Student: One asparagine at the end of a target helix takes hydrogen bonds from both chains of this antibody Fv. What are we looking at?

Tutor: The target is a ribosomal protein eL8/eL30/eS12/Gadd45 domain-containing protein, possibly just one domain of it. The structures here are models, and every effect on binding is a prediction drawn from them.

Student: The target sequence is: MSLVEKIKEAMKKNRIVYGYREVIKFIRNNKVEIVILANNAPEKVKKMILNSNVPVEIFNGGSKEIGTICGKPYPISVIAVKAEG

The starting Fv is: VH: DVQLQESGPSLVKPSQTLSLTCSVTGDPRRVVKISWIRKFPGNRLEYMGYVTISGSTYYNPSLKSRISITRDTSKNQYYLDLNSVTTEDTATYYCANQNFDYWGQGTLVTVSA VL: DIVLTQSPATLSVTPGNSVSLSCRASQSVNMFLHWYQQKSHESPRLLIKYTDTLASGIPSRFRGRGRGTRFRLSINSVETEDFGMYFCQQTEEKPLTFGGGTKLEIK

Co-folded model of the target and the binder:
Amino acid sequence: MSLVEKIKEAMKKNRIVYGYREVIKFIRNNKVEIVILANNAPEKVKKMILNSNVPVEIFNGGSKEIGTICGKPYPISVIAVKAEG
Amino acid sequence: DVQLQESGPSLVKPSQTLSLTCSVTGDPRRVVKISWIRKFPGNRLEYMGYVTISGSTYYNPSLKSRISITRDTSKNQYYLDLNSVTTEDTATYYCANQNFDYWGQGTLVTVSA
Amino acid sequence: DIVLTQSPATLSVTPGNSVSLSCRASQSVNMFLHWYQQKSHESPRLLIKYTDTLASGIPSRFRGRGRGTRFRLSINSVETEDFGMYFCQQTEEKPLTFGGGTKLEIK
């Protein structure tokens, strides 16, 4: 399953956390299937996510592309897919 | 997909530096952090540390004065250097990606006079 | 460092029977406890994430449960391919630590 397909499936199930601030708050005490970073995410954002102990992938595309996939009219640098179990 | 492979010498003398390479093939853009883990005789696993694509590192305090983890992004290679080894450093060494779902096959390093 | 204590050290089982492996943490690791299988001459294989979530491609006969400091891995109807070492790992705090392992062997 591609990363785009994973995002769209998670959107249908309301399992996406949008935005850096909300993702950082969420991963402290919740199960995370994966955190997805835009390839143009600010370095401070990448550094904080990569130094945490969560699953991570970098999207082959920027924050504008992630925003579009998520049906938002604005760019999104970081999203998290909540674990189902 | 992603493949990881450790390489380096299988025998190192005490007081020398153990140097290993983790080579990333397949889709190296999907590897954004490499951790080094070793397994001692007797099946004890030890987390050694990591380096990220942003250049950040973490070293286990038990190894901090002796360990260095670096990378060369142009070669898709990640490096472990462990200084001043003793026979206690005899172990199988693994590299793993940020999600711990891809591991190298492991390389046995024996430290012996 | 958070110490993970696994028991028993060795567990002998006849294929088809079920087993349960224990992992105890020296302090709470919340749900950040993971399980790995390692067969002879192979690399560790991630089985369970976050206490109870199956990793990709792992058969449903594997099941994790627990909370805080006490965790168990269950294997329902053990198959011959399941024999090997099992390790728990915590990612609550650095350094990441592993348990001492449980060897699952044929009875």

Numbering runs sequentially along each chain, so that asparagine is target Asn51. The first step combines heavy-chain p.Asn99Phe with light-chain p.Thr53Ala and p.Lys94Thr. What do the original residues do?

Tutor: Asn99, in CDR-H3, rests on target Pro55 and hydrogen-bonds to the Val56 backbone. Thr53 grazes target Lys31, and Lys94 bonds to the Asn51 backbone. Predicted affinity is much lower, with no reliable pose. Losing two backbone hydrogen bonds may be responsible, but the mutations cannot be judged separately.

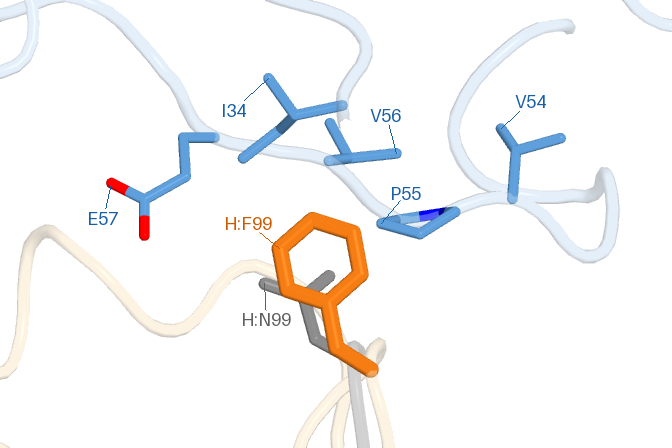
Heavy-chain p.Asn99Phe overlaid on the earlier pose near target Pro55 and Val56, with the old side chain gray, the new one orange and target residues blue. The close-ups each come from a single predicted structure, whose polar contacts are dashed; the text goes by what most predictions agree on, which may be fewer bonds.

Student: What about heavy-chain p.Val32Leu alone?

Tutor: Val32, in CDR-H1, sits against target Leu50 and Ile58. The variant is predicted to bind far worse, and its placement is uncertain. Leucine is also hydrophobic but reaches farther, so I suspect this spot has room only for something compact.

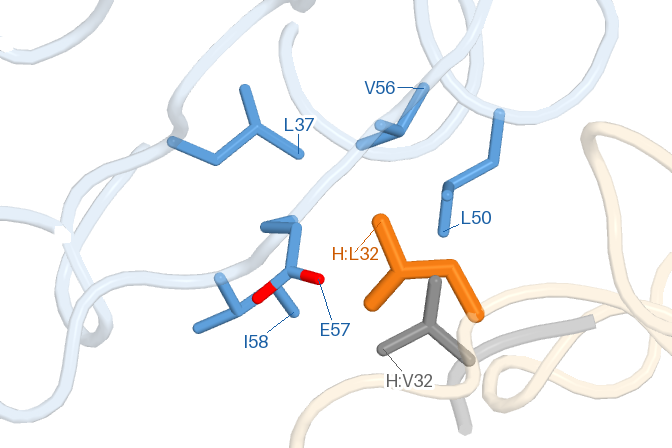
Heavy-chain p.Val32Leu overlaid on the earlier pose, near target Leu50 and Ile58.

Student: And light-chain p.Leu96Tyr?

Tutor: Leu96, in CDR-L3, only brushes target Asn53. The mutation is computed to be strongly unfavorable, leaving no dependable pose. So faint a contact explains little, though a large ring might crowd the junction between the antibody chains.

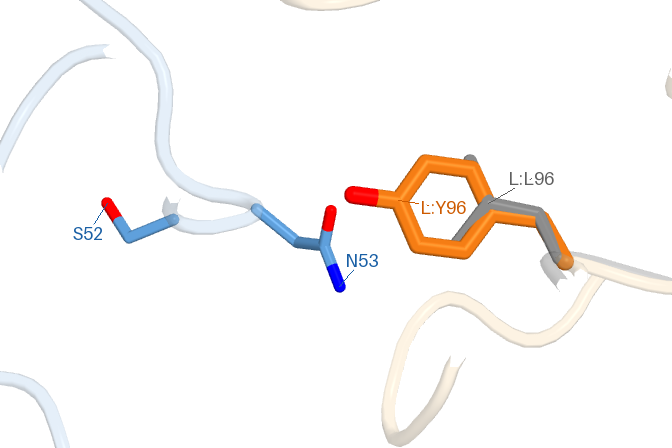
Light-chain p.Leu96Tyr overlaid on the earlier pose, beside target Ser52 and Asn53.

Student: Next come heavy-chain p.Arg29His and p.Tyr50Gln, with light-chain p.Met31Thr.

Tutor: Arg29 skims target Asn60, Tyr50 both lies against and hydrogen-bonds to Asn51, and Met31 leans on target Asn29. The set is predicted to be very damaging, and the complex cannot be placed with confidence. Removing the tyrosine ring is one possible cause among the three.

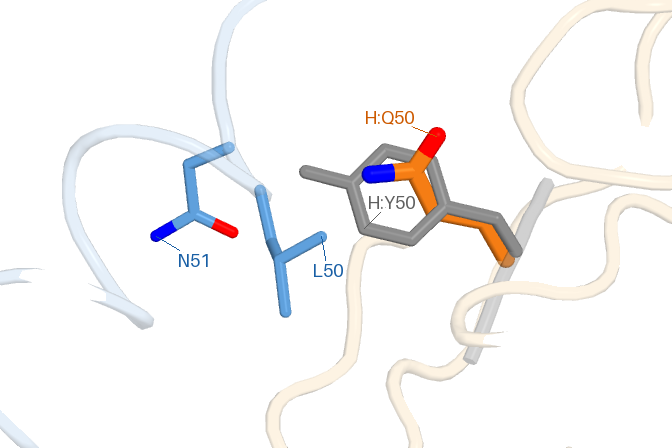
Heavy-chain p.Tyr50Gln with target Leu50 and Asn51.

Student: How does light-chain p.Asn30Gln fare?

Tutor: Asn30, in CDR-L1, has a glancing contact with target Asn29. Predicted affinity is higher, and this becomes the baseline, our best design so far. Gln30 brushes target Arg28 as well, while light-chain Tyr50 loses a hydrogen bond to the target Val32 backbone. Extra reach may help, but these contacts hardly account for the gain.

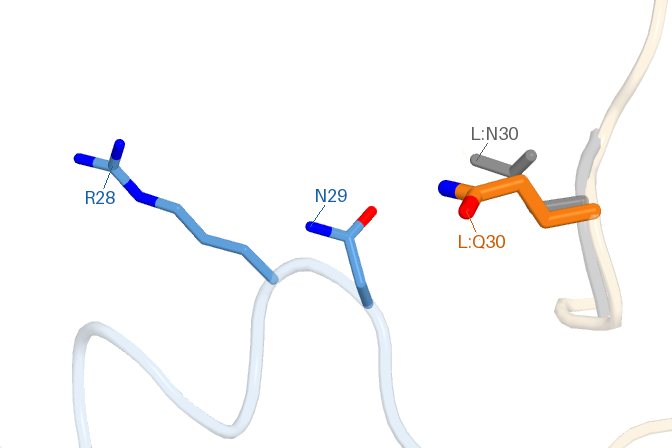
Light-chain p.Asn30Gln with target Arg28 and Asn29.

Student: Suppose heavy-chain p.Val32Leu is combined with heavy-chain p.Gln98Asn and light-chain p.Met31Phe.

Tutor: Val32 meets target Leu50 and Ile58, and Gln98 presses on Val56 and bonds to its backbone. Met31 now lies along target Asn29, Asn30 and Lys31. This variant is predicted to bind much worse and has no trustworthy pose. Leu32 has that effect by itself, so we learn little about the other two.

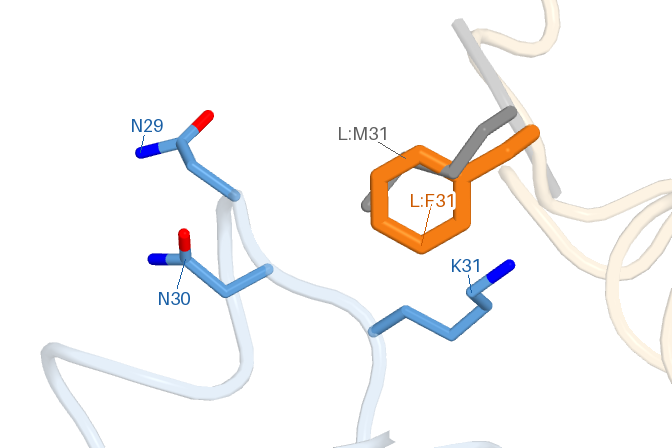
Light-chain p.Met31Phe with target Asn29, Asn30 and Lys31.

Student: What happens with heavy-chain p.Arg30Glu and p.Asn99Leu, plus light-chain p.Leu96Asn?

Tutor: Arg30, in CDR-H1, forms a salt bridge with Glu57 on a target strand. Asn99 holds Pro55 and the Val56 backbone, and Leu96 grazes Asn53. The combination is computed to be highly unfavorable, with no clear pose. Glutamate would face a like charge, and leucine's side chain cannot hydrogen-bond, so either could contribute.

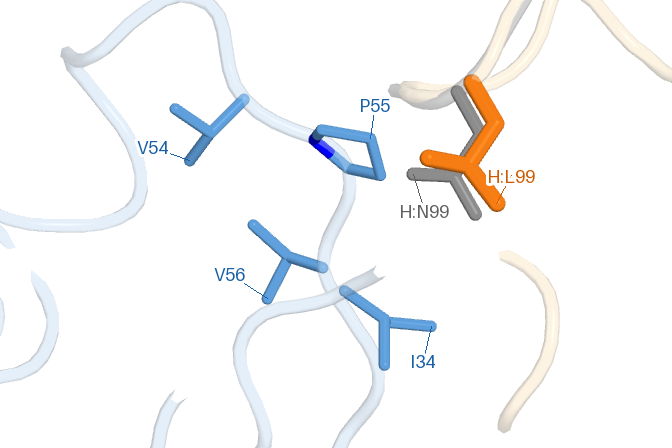
Heavy-chain p.Asn99Leu overlaid on the earlier pose, near target Pro55 and Val56.

Student: Take heavy-chain p.Arg30Ile on its own.

Tutor: It replaces the partner of target Glu57, and predicted affinity is far lower. No convincing pose emerges. Isoleucine offers neither charge nor hydrogen-bond donors, which suggests that the salt bridge matters.

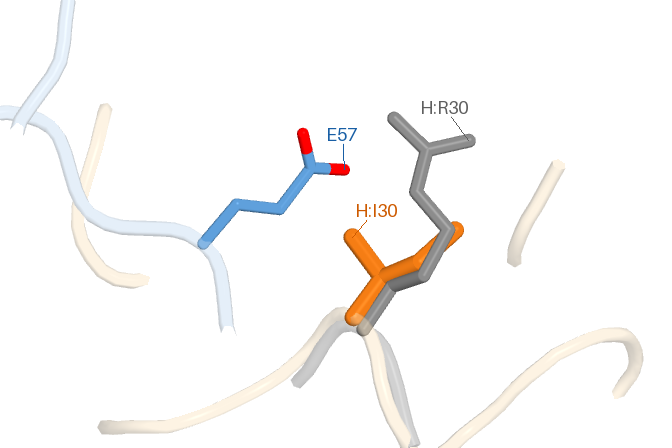
Heavy-chain p.Arg30Ile overlaid on the earlier pose, opposite target Glu57.

Student: And heavy-chain p.Arg30His?

Tutor: The same bridge to Glu57 is at stake. Histidine is predicted to be severely damaging, again without a reliable pose. It is shorter than arginine and mostly uncharged at neutral pH, so polarity alone seems insufficient.

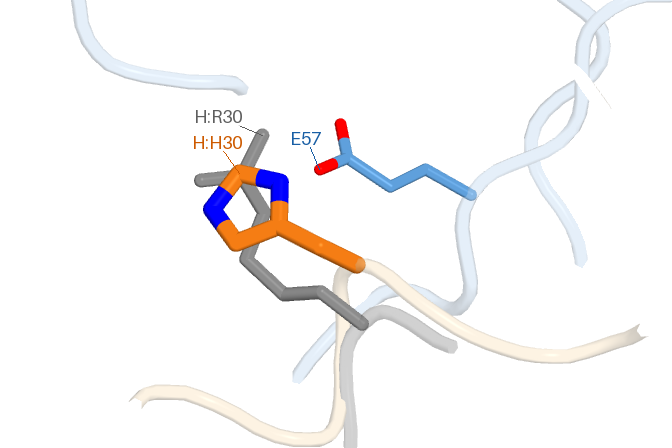
Heavy-chain p.Arg30His overlaid on the earlier pose, opposite target Glu57.

Student: The next step joins heavy-chain p.Ser54Asp and p.Ser56Gln to light-chain p.Gln30Lys.

Tutor: In CDR-H2, Ser54 hydrogen-bonds to target Glu43, and Ser56 just reaches Lys47 and Asn51. Gln30 brushes target Arg28 and Asn29. The variant is predicted to bind better and becomes the baseline. Gln56 lies against Lys47 and Asn51, bonding to the latter, while Lys30 bonds to Asn29 and the Arg28 backbone. Those contacts may outweigh the awkward placement of Asp54 near the like charge of Glu43.

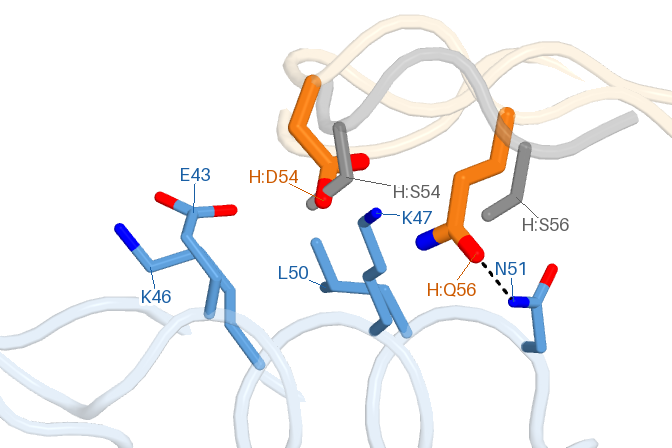
Heavy-chain p.Ser54Asp and p.Ser56Gln with target Glu43, Lys47 and Asn51.

Student: What if all three become serine, through heavy-chain p.Asp54Ser and p.Gln56Ser and light-chain p.Lys30Ser?

Tutor: Asp54 is close to Glu43, Gln56 engages Lys47 and Asn51, and Lys30 holds Arg28 and Asn29. Predicted affinity is much lower. Ser54 regains the Glu43 bond and touches Lys47, but Ser56 hardly meets the target and Ser30 has no stable contact. Light-chain Met31 and Phe32 also lose packing on Asn29 and Arg28, respectively. Serine is probably too short at one or both of positions 56 and 30.

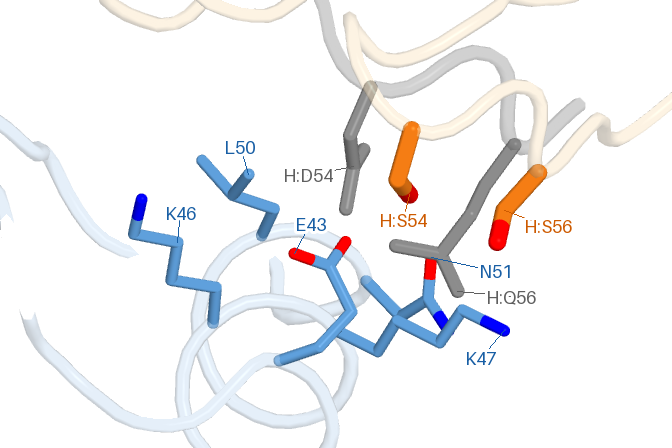
Heavy-chain p.Asp54Ser and p.Gln56Ser with target Glu43, Lys47 and Asn51.

Student: Now consider light-chain p.Phe32Trp, p.Tyr50Phe and p.Leu96Phe.

Tutor: Phe32 rests on target Arg28 and Asn29, Tyr50 on Lys31 and Val32, and Leu96 grazes Asn53. Together the mutations are computed to be very unfavorable. Trp32 contacts Asn53 and Val54 instead, Phe50 meets Lys31 and Pro55, and Phe96 presses on Asn53. The larger rings may disturb the fit around that target loop, though no single mutation can be blamed.

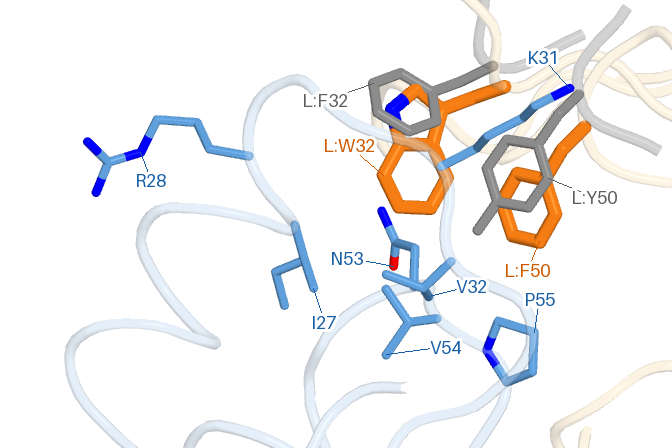
Light-chain p.Tyr50Phe and p.Phe32Trp with target Arg28, Lys31, Asn53 and Pro55.

Student: How about heavy-chain p.Arg30Lys and p.Asn99Gly, with light-chain p.Thr53Val?

Tutor: Arg30 pairs with Glu57, Asn99 contacts Pro55 and the Val56 backbone, and Thr53 skims Lys31. The set is predicted to be tolerated, with about the same affinity, so the baseline stays. Lys30 lies against Glu57 without a salt bridge, Gly99 grazes Pro55, and Val53 grazes Lys31 and Glu84. In the heavy chain, Val32 gains packing on Val56 as Gln98 loses it, Asp54 reaches Leu50, and Asp27 nears the like charge of Glu57. Perhaps keeping a positive charge is enough here, and the Asn99 bond is evidently dispensable in this setting.

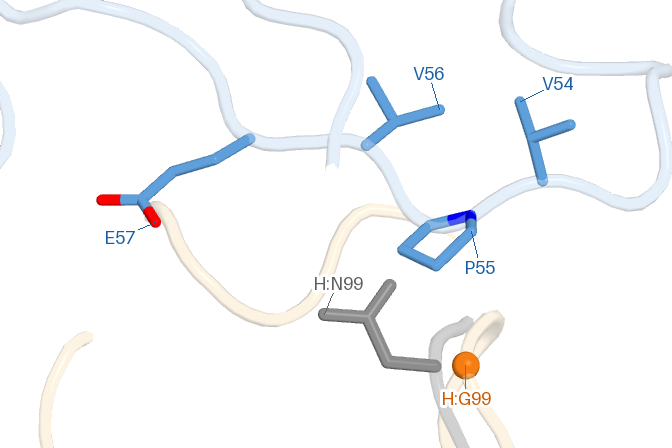
Heavy-chain p.Asn99Gly with target Pro55 and Val56.

Student: Next is heavy-chain p.Asp54Leu, with light-chain p.Phe32His and p.Asp52Asn.

Tutor: Asp54 sits near Glu43, Phe32 covers Arg28 and Asn29, and Asp52 makes a salt bridge with target Lys31. The combination is predicted to be advantageous and is carried forward as the baseline. Leu54 nestles against Lys46, Lys47 and Leu50, His32 rests on Asn29, and Asn52 hydrogen-bonds to Lys31. Elsewhere in the light chain, Thr53 gains a bond to Lys31, Lys30 packs against Asn29 and Tyr50 against Pro55, while Met31 leaves Asn29 and Asn30. Heavy-chain Gln56 loses its Asn51 bond. Leucine plausibly helps by removing repulsion and covering the lysines' hydrocarbon stems, but its share is not isolated.

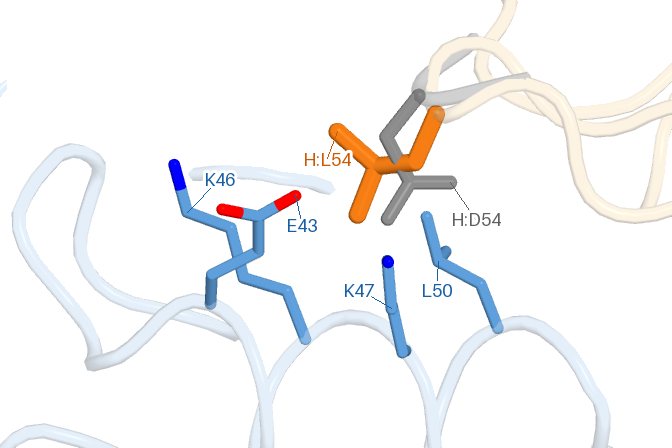
Heavy-chain p.Asp54Leu with target Glu43, Lys46, Lys47 and Leu50.

Student: What of heavy-chain p.Tyr50Arg with light-chain p.His32Ser and p.Thr91His?

Tutor: Tyr50 bonds to both the backbone and side chain of Asn51, His32 touches Asn29, and the Thr91 backbone bonds to Asn53. This variant is predicted to bind far worse. Arg50 and His91 preserve those bonds, and heavy-chain Lys33 gains packing on Leu50. However, Ser32 has no lasting contact, light-chain Lys30 lets go of Asn29, and Met31 leaves Lys31. The loosened CDR-L1 may be the cause.

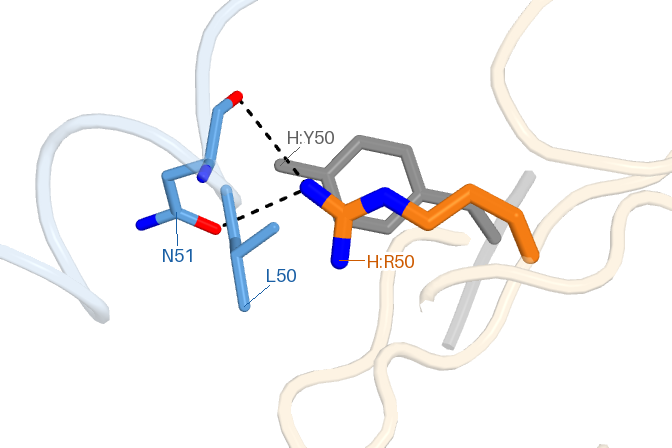
Heavy-chain p.Tyr50Arg with target Leu50 and Asn51.

Student: And heavy-chain p.Arg30Asn alone?

Tutor: Arg30 still bridges to Glu57 in the baseline. With asparagine, predicted affinity is lower. Asn30 makes no consistent target contact, presumably because it is too short and lacks a charge.

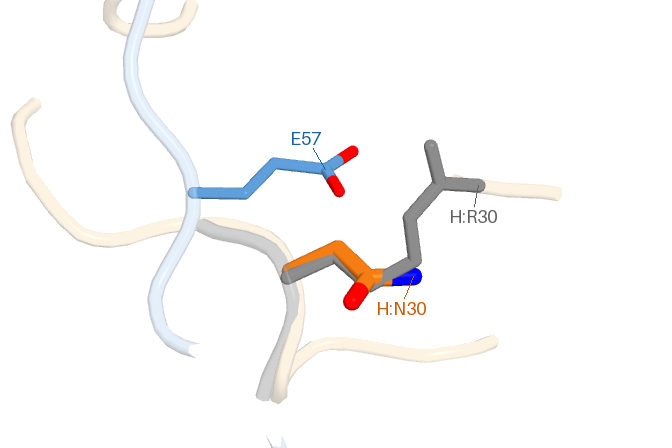
Heavy-chain p.Arg30Asn opposite target Glu57.

Student: What about heavy-chain p.Tyr50Leu and p.Thr52Val, with light-chain p.Leu96Thr?

Tutor: Tyr50 bonds to Asn51, Thr52 rests on target Leu50, and Leu96 now packs against Asn53. The set is predicted to be heavily damaging, with no dependable pose. Leucine cannot replace tyrosine's hydrogen bonding, which is one possible reason.

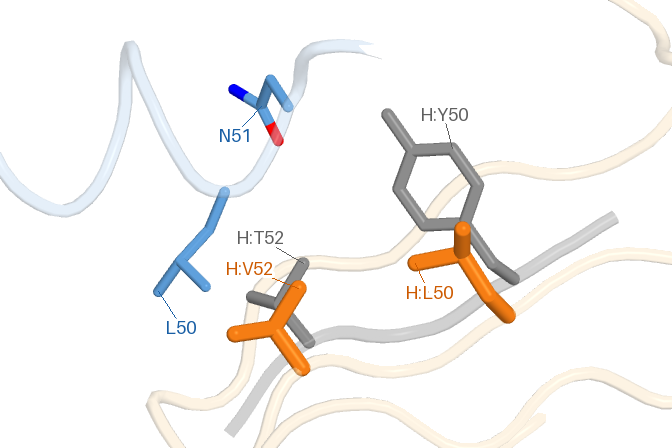
Heavy-chain p.Thr52Val and p.Tyr50Leu with target Leu50 and Asn51.

Student: Which design comes out best overall?

Tutor: The one carrying heavy-chain p.Ser54Leu and p.Ser56Gln and light-chain p.Asn30Lys, p.Phe32His and p.Asp52Asn relative to the start. It is predicted to bind far better than the starting Fv, with a confidently modeled interface.

Its sequence is: VH: DVQLQESGPSLVKPSQTLSLTCSVTGDPRRVVKISWIRKFPGNRLEYMGYVTILGQTYYNPSLKSRISITRDTSKNQYYLDLNSVTTEDTATYYCANQNFDYWGQGTLVTVSA VL: DIVLTQSPATLSVTPGNSVSLSCRASQSVKMHLHWYQQKSHESPRLLIKYTNTLASGIPSRFRGRGRGTRFRLSINSVETEDFGMYFCQQTEEKPLTFGGGTKLEIK

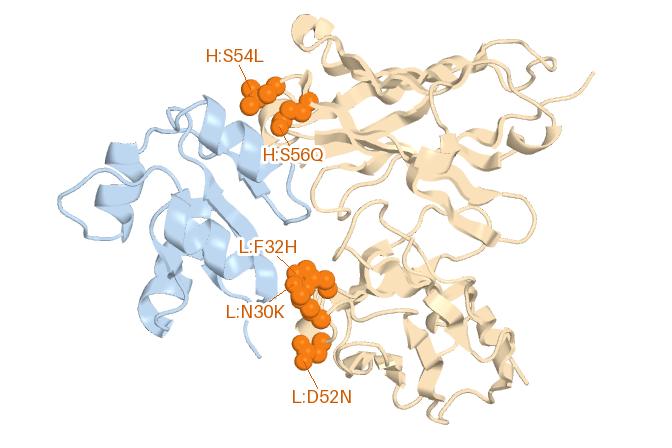
The whole final complex, with the target pale blue, the binder pale orange and side chains that differ from the start as orange spheres.

Student: So what does this target want from a binder?

Tutor: In the heavy chain, the predictions favor a long, positive side chain at 30 facing Glu57 and a compact valine at 32 against Leu50 and Ile58. Lys33 and Gln98 bond to exposed target backbone, and Tyr50 holds Asn51. Along the helix, the favored pair is hydrophobic Leu54 and long, polar Gln56.

In the light chain, they favor Lys30 and His32 at Asn29, polar Asn52 and Thr53 at Lys31, and keeping Tyr50, Lys94 and Leu96. Many of these preferences come from combined mutations and remain tentative. The clearest things to avoid, by prediction, are an uncharged residue at heavy-chain 30, leucine at heavy-chain 32 and tyrosine at light-chain 96.